# Editing a minibinder against photoactive yellow protein

The target is photoactive yellow protein from Bacteroidota.

Target sequence: MAKTLNFSEQDAFRVLDDAPEVVLDQADFGIIKMTRKGEVMHYNPYESALAGIAPQDALGKNFFTQIAPCTNNFMVAARFMQEEEPVDETIPYVFTYKMTPTKVTLRLLAPRGEDHVYLLVKKE

Starting binder: SVIEFLNELIEELEEQDPEDVLEFFKPLEKYLEEVDENGDEVNKEIKKVIKKARKILKRAEKDEGFTQEDIKQALLNFLNEEAVIFANQ

This is the structural model for those sequences.
């Protein structure tokens, strides 16, 4: 059984939703599952290592205001909060965790009609 | 206020071409160093944010993989982070 998730998967939202948490936790990129307003539902070890935040400490926190305030802007947070258009966008970004600028590639997944979204993070 | 200052700074920086960001930022640092800190807590907090922003810029410039656009993005994302922290604790 294939356990490898792909950052560039065409049907990424469905693949992530269907994946057991152990598979999400083995991914070689960051996976944050959250509500549209940023309440964290899952936070995998890759993202944990990148941010320096334990997965259990991230759960239930707001991603945009408590975990990664550098994303609380029109490029990331606003894209998730609007519901007019489905979002599957891949953009370059710079995180500022721990006062350390880090180049990443973000993939924003917010299909229409879903009650949760994903942010995927791949370190350059 | 700190939030008003940061939001205005973010807006002004967004208008700058990436190659001009450092030259835009330098006079602000110098001005803030000359402002009297006594009794004005807002100016003290602004100075702290600007000092941190300088550290972010230095780290971004040190990384050979960062373009001028990346450095501008790092600065803007850091300033936005500070504005969020002041607004939401």
């Amino acid at each position: 059984m294939a356990k490898t998730l792909n950052f560039s998967e065409q049907d990424a939202f469905r693949v992530l939703d269907d994946a057991p948490e152990v598979v999400l936790d083995q991914a070689d990129f960051g996976i944050i599952k959250m509500t549209r307003k940023g309440e964290v539902m899952h936070y995998n070890p890759y993202e944990s290592a990148l941010a320096g935040i334990a997965p259990q400490d991230a759960l239930g926190k707001n991603f945009f205001t408590q975990i990664a305030p550098c994303t609380n802007n029109f490029m990331v947070a606003a894209r998730f909060m609007q519901e007019e258009e489905p979002v599957d966008e891949t953009i370059p970004y710079v995180f500022t965790y721990k006062m350390t600028p880090t180049k990443v590639t973000l993939r924003l997944l917010a299909p229409r009609g879903e009650d949760h979204v994903y942010l995927l993070v791949k370190k350059e | 206020s700190v939030i008003e200052f940061l939001n205005e700074l973010i807006e002004e920086l967004e208008e700058q071409d990436p190659e001009d960001v450092l030259e835009f930022f330098k006079p602000l640092e110098k001005y803030l160093e000359e402002v009297d800190e006594n009794g004005d807590e807002v100016n003290k907090e602004i100075k702290k944010v600007i000092k941190k922003a300088r550290k972010i810029l230095k780290r971004a410039e040190k990384d050979e993989g960062f373009t001028q656009e990346d450095i501008k993005q790092a600065l803007l994302n850091f300033l936005n982070e500070e504005a969020v922290i002041f607004a939401n604790q």

Every structure and binding effect here is computed rather than measured.

## Round 1: R59F

R59F is evaluated for its effect on binding, and the prediction is unfavorable. It replaces a positive charge in the binder's third helix with an aromatic ring. Neither version has a reliable position on the target, so contacts cannot explain the result. The starting design remains the parent sequence.

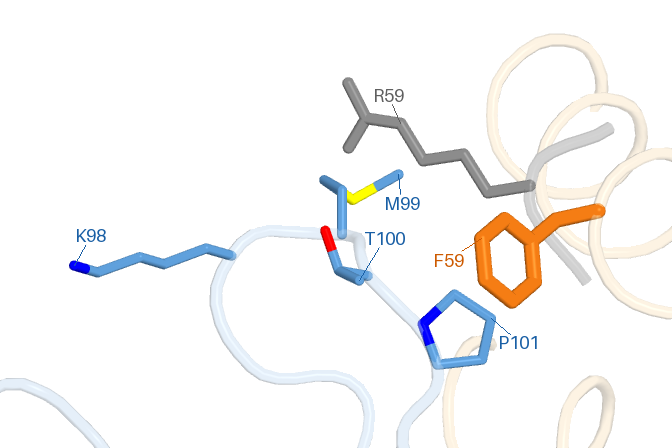
R59F near target Lys98, Met99, Thr100 and Pro101, with the old side chain gray, the new one orange and target residues blue. Dashes in these pictures mark polar contacts in a single prediction; some don't hold up in repeat predictions, and the text doesn't count them.

## Round 2: A74R

The A74R variant is predicted to bind less tightly than the parent sequence. A small side chain in helix 4 becomes long and charged, but the binder's placement stays uncertain, leaving the cause unclear. Ala74 stays.

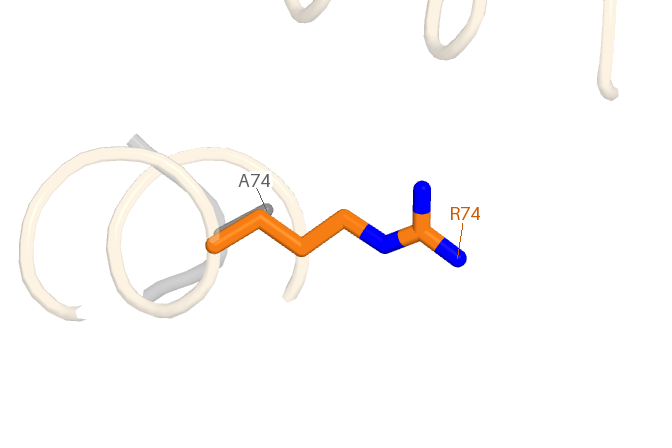
A74R, with the old binder laid onto the new pose and no target residue close enough to draw.

## Round 3: I56V

Predicted binding strength for I56V is far higher than for the parent sequence. The binder now adopts a well-defined pose, with Val56 in helix 3 resting against target Met99 and Pro101. Valine is one carbon smaller than isoleucine, which may let the helix settle against this nonpolar loop surface. I56V is carried forward.

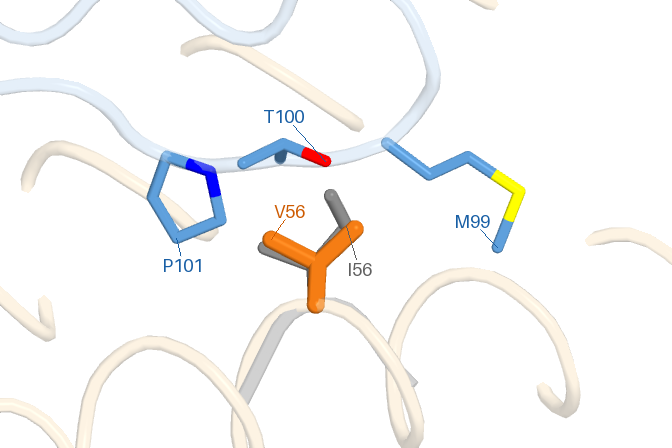
I56V beside target Met99, Thr100 and Pro101.

## Round 4: F78I

For F78I, the computed verdict on binding is unfavorable. In the binder's fourth helix, Phe78 touches target Thr96 and Met99, while isoleucine reaches only Thr96. Binder Arg59 gains a hydrogen bond to target Thr100, and binder Asn77 meets target Cys70, but these apparently cannot replace the ring's reach. Phe78 stays.

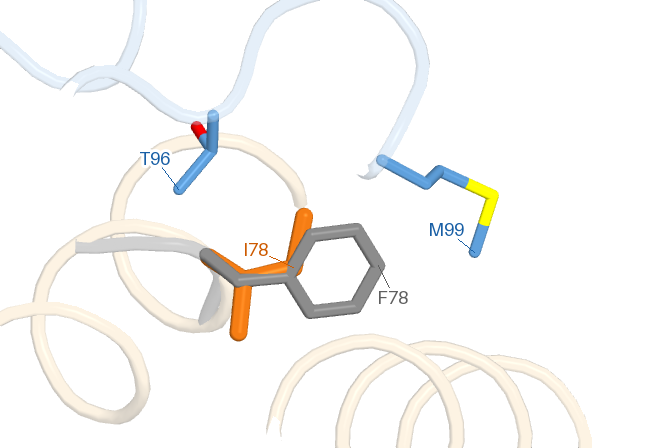
F78I beside target Thr96 and Met99.

## Round 5: E82Q

The E82Q variant is expected to bind more tightly than the parent sequence. This removes a negative charge from helix 4, but neither side chain keeps a lasting contact with the target, so any benefit is presumably indirect. E82Q joins the parent sequence.

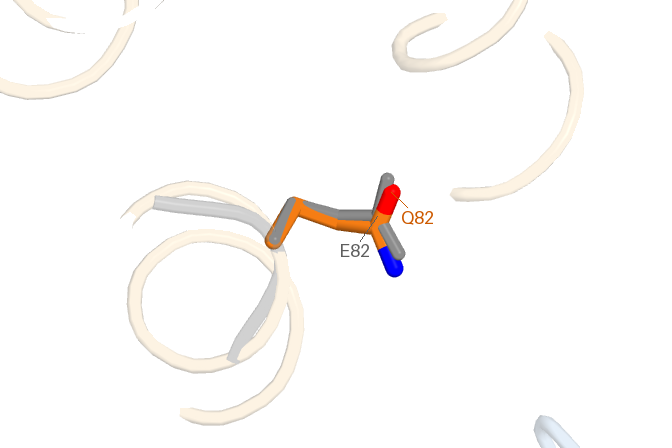
E82Q, with no target residue close enough to draw.

## Round 6: L22S and E23N

Modelled binding strength with L22S and E23N seems level with the parent sequence. Both sit in helix 2 and hold no persistent target contact before or after. Elsewhere, binder Ala74 comes against target Val94, while binder Gln73 loses its hydrogen bond to that residue's backbone. Neither edit is kept.

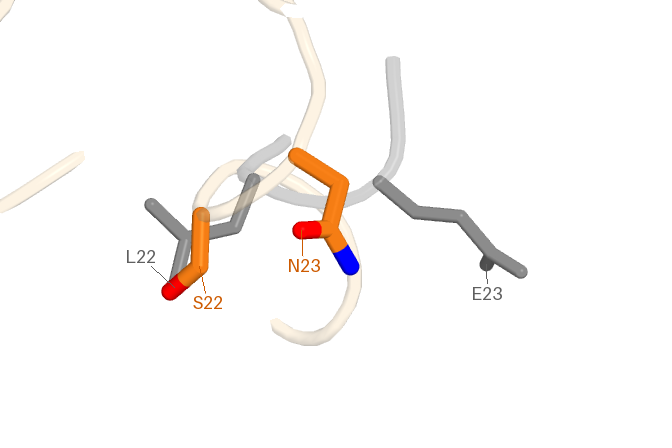
L22S and E23N, with no target residue within drawing range.

## Round 7: L22S and E81D

Evaluated together, L22S and E81D are predicted to be neutral for binding. Binder position 22 remains off the interface. In helix 4, Glu81 lies against target Pro69 and Cys70 and hydrogen-bonds to target Thr96. The shorter aspartate keeps the packing and charge but loses the bond, while binder Ala74 gains contact with target Val94. That bond may therefore be dispensable. The parent sequence is unchanged.

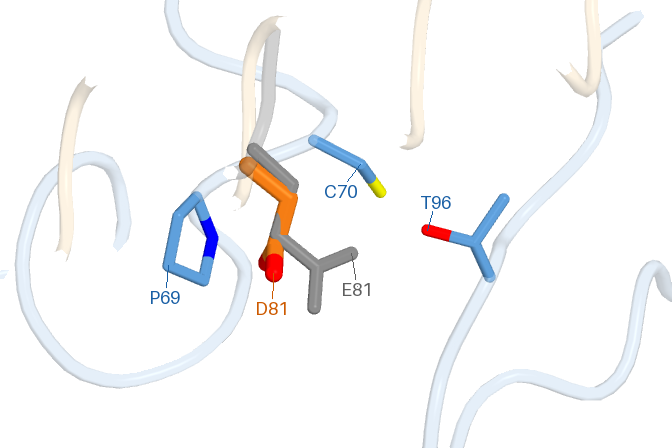
E81D beside target Pro69, Cys70 and Thr96.

## Round 8: E23N

The E23N variant is predicted to bind about as tightly as the parent sequence. Neither the acid nor the neutral amide engages the target from this spot in helix 2, consistent with the lack of change. Glu23 stays.

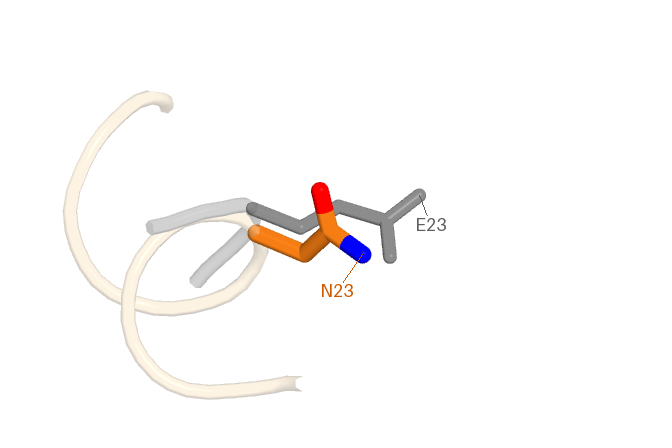
E23N, with no target residue near enough to show.

## Round 9: F66Y and F78M

Computed binding strength with F66Y and F78M is far lower than for the parent sequence. Phe66, in a binder loop, nestles against target Val94, Pro101, Thr102 and Lys103, while binder Phe78 covers target Thr96 and Met99. After the edits, the binder has no dependable pose.

Tyrosine's hydroxyl may be hard to accommodate, and flexible methionine may be a poor substitute for a flat ring, but their effects cannot be separated. Both edits are dropped.

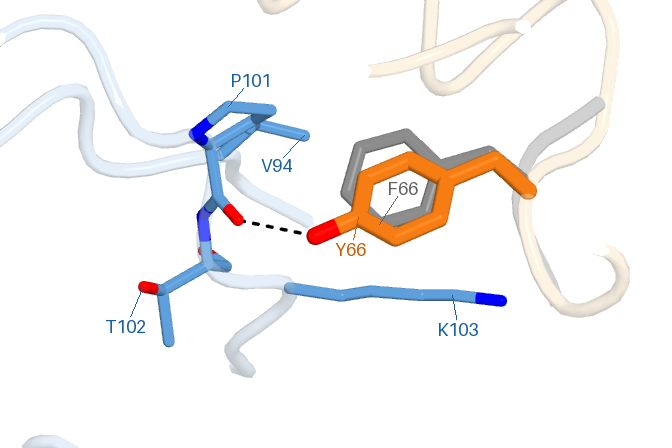
F66Y beside target Val94, Pro101, Thr102 and Lys103.

## Round 10: R59F and E81L

For R59F with E81L, the binding prediction is strongly unfavorable. Binder Arg59 hydrogen-bonds to the backbone of target Lys98 and Met99 and leans on Pro101, while binder Glu81 bonds to target Thr96. Neither nonpolar replacement can make those bonds, which may be why the pose becomes uncertain. Either edit or both could be responsible, and neither is kept.

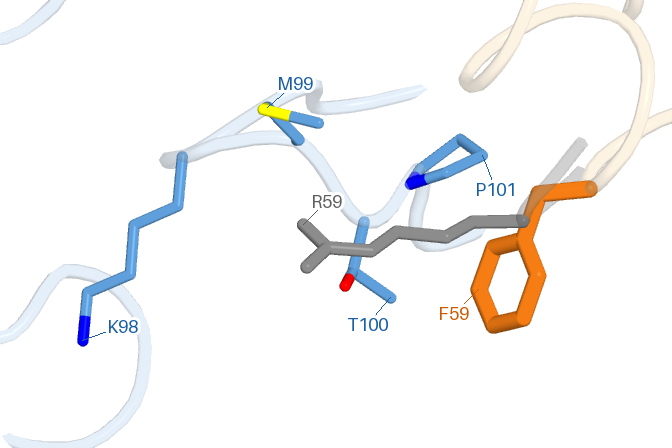
R59F beside target Lys98, Met99, Thr100 and Pro101.

## Round 11: L22S and K30R

The variant with L22S and K30R is modelled as binding more tightly than the parent sequence. Neither helix 2 position touches the target consistently, before or after, so contacts do not explain the gain. L22S has appeared in neutral pairs, but neither edit has been tried alone. Both are carried forward.

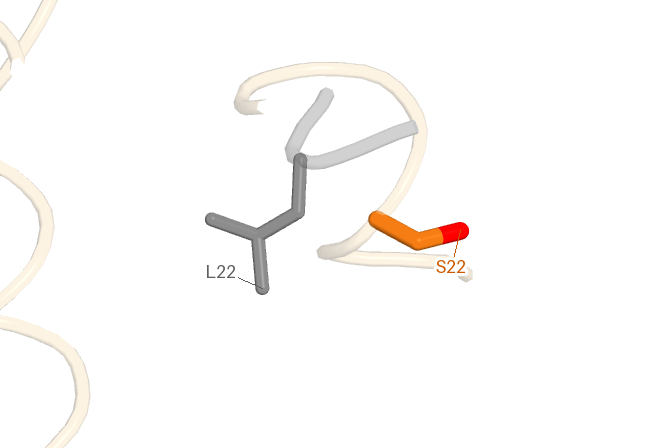
L22S, with no target residue close enough to draw.

## Round 12: E81D

Predicted binding strength for E81D alone seems level with the parent sequence. Aspartate still sits against target Pro69 and Cys70, and it hydrogen-bonds to the Cys70 backbone instead of Thr96. Binder Asn88 also trades its hydrogen bond to target Thr65 for simple packing. Either acid appears to suit this site, and Glu81 stays.

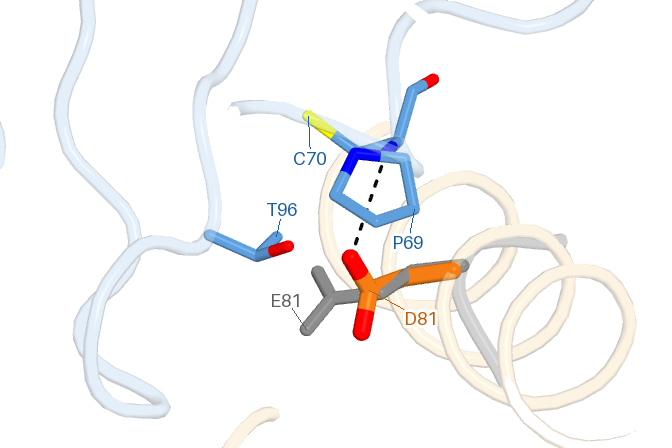
E81D beside target Pro69, Cys70 and Thr96.

## Round 13: Q73M and E81L

Q73M and E81L are assessed together, and the computed effect on binding is strongly unfavorable. In helix 4, Met73 keeps glutamine's contact with target Val94 and adds Tyr93. Binder Leu81 retains target Pro69 but loses Cys70 and the bond to Thr96.

New contacts form elsewhere with target Val94 and Thr96, but binder Asn77, Asn80 and Val84 lose interactions with target Tyr93, Asn72 and Thr65, respectively. Both pairs containing E81L fare badly, suggesting that position 81 needs a polar group, though leucine is not tested alone. The edits are discarded.

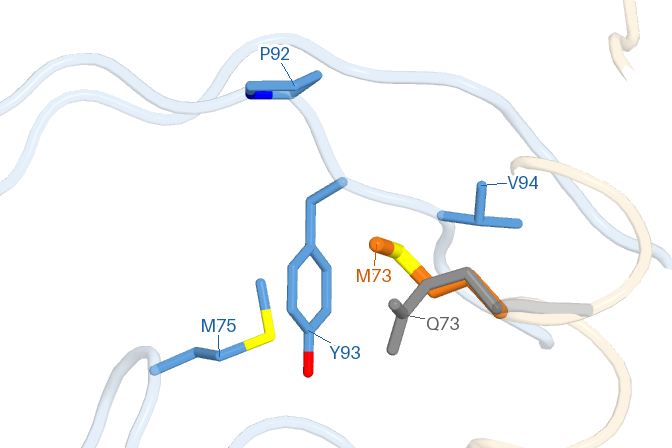
Q73M beside target Met75, Pro92, Tyr93 and Val94.

## Round 14: F78I

The F78I variant is predicted to bind far less tightly than the current parent sequence. Isoleucine again keeps target Thr96 and loses Met99. Binder Arg59 gains hydrogen bonds to target Lys98 and Thr100, while binder Asn88 loses its bond to target Thr65. As in round 4, added polar contacts seem unable to make up for the ring. Phe78 stays.

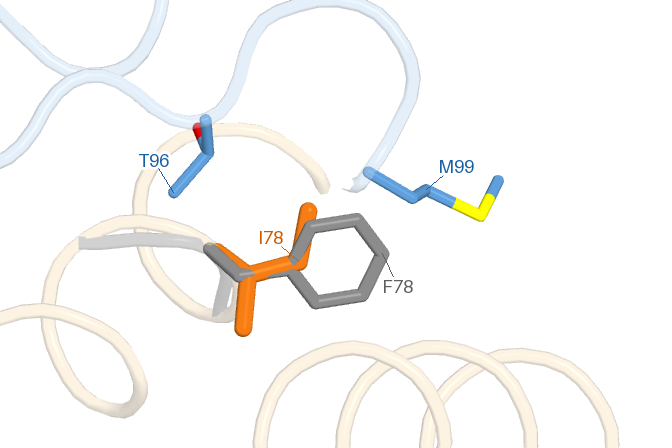
F78I beside target Thr96 and Met99.

## Round 15: N80Q

Expected binding strength for N80Q is about level with the parent sequence. From helix 4, both amides hydrogen-bond to the backbone of target Asn72, so the extra length appears tolerated without adding anything. Asn80 stays.

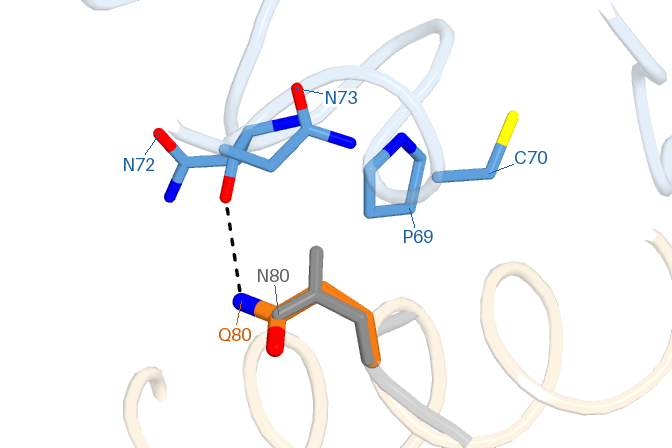
N80Q beside target Pro69, Cys70, Asn72 and Asn73.

## Round 16: E23N

E23N is evaluated on the current parent sequence, and the binding prediction is unfavorable. Neither residue holds a target contact, and binder Arg59 even gains hydrogen bonds to target Lys98 and Thr100, so contacts do not account for the drop. The edit was neutral before L22S and K30R entered the same helix, which suggests that context matters. It is not kept.

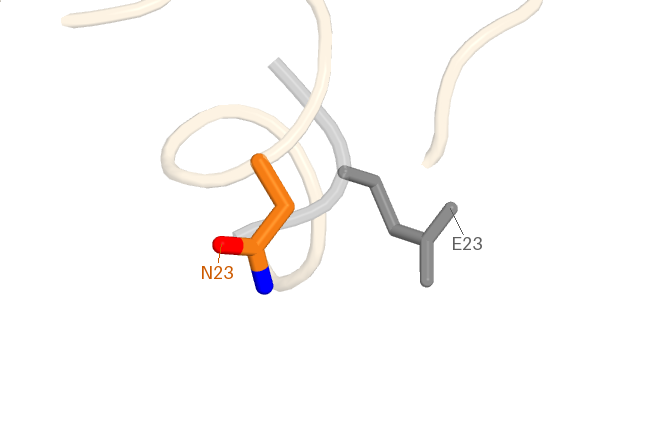
E23N, with the old binder laid onto the new pose and no target residue near enough to show.

## What this target wants from a binder

The best design carries L22S, K30R, I56V and E82Q. It has a confidently modelled interface and is predicted to bind far better than the start.

Final binder: SVIEFLNELIEELEEQDPEDVSEFFKPLERYLEEVDENGDEVNKEIKKVIKKARKVLKRAEKDEGFTQEDIKQALLNFLNEQAVIFANQ

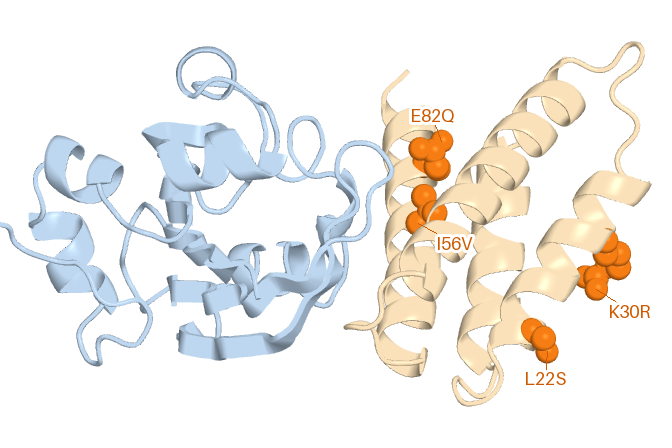
The final complex, with the target pale blue, the binder pale orange and side chains that differ from the start as orange spheres.

The predictions favor an interface built from helices 3 and 4 and the loop between them. Around target Met99 and Pro101, they prefer a compact valine at binder position 56 and phenylalanine at 78, with an arginine at 59 that can bond to the target's backbone. Binder Phe66 covers target Val94 and Pro101 through Lys103, and binder Asp70 forms a salt bridge with that lysine.

Along helix 4, the predictions favor keeping polar partners: either acid at position 81, beside target Pro69 and Cys70, and either amide at 80, facing target Asn72. Away from the contacts, they favor Gln82 and the Ser22 and Arg30 pair in the binder, for reasons that remain unclear.

They argue against isoleucine at 78 and against the pairs F66Y with F78M, R59F with E81L, and Q73M with E81L. R59F and A74R are each disfavored in the starting design, as is E23N in the final one. New contacts alone do not guarantee better predicted binding, especially when existing packing is lost.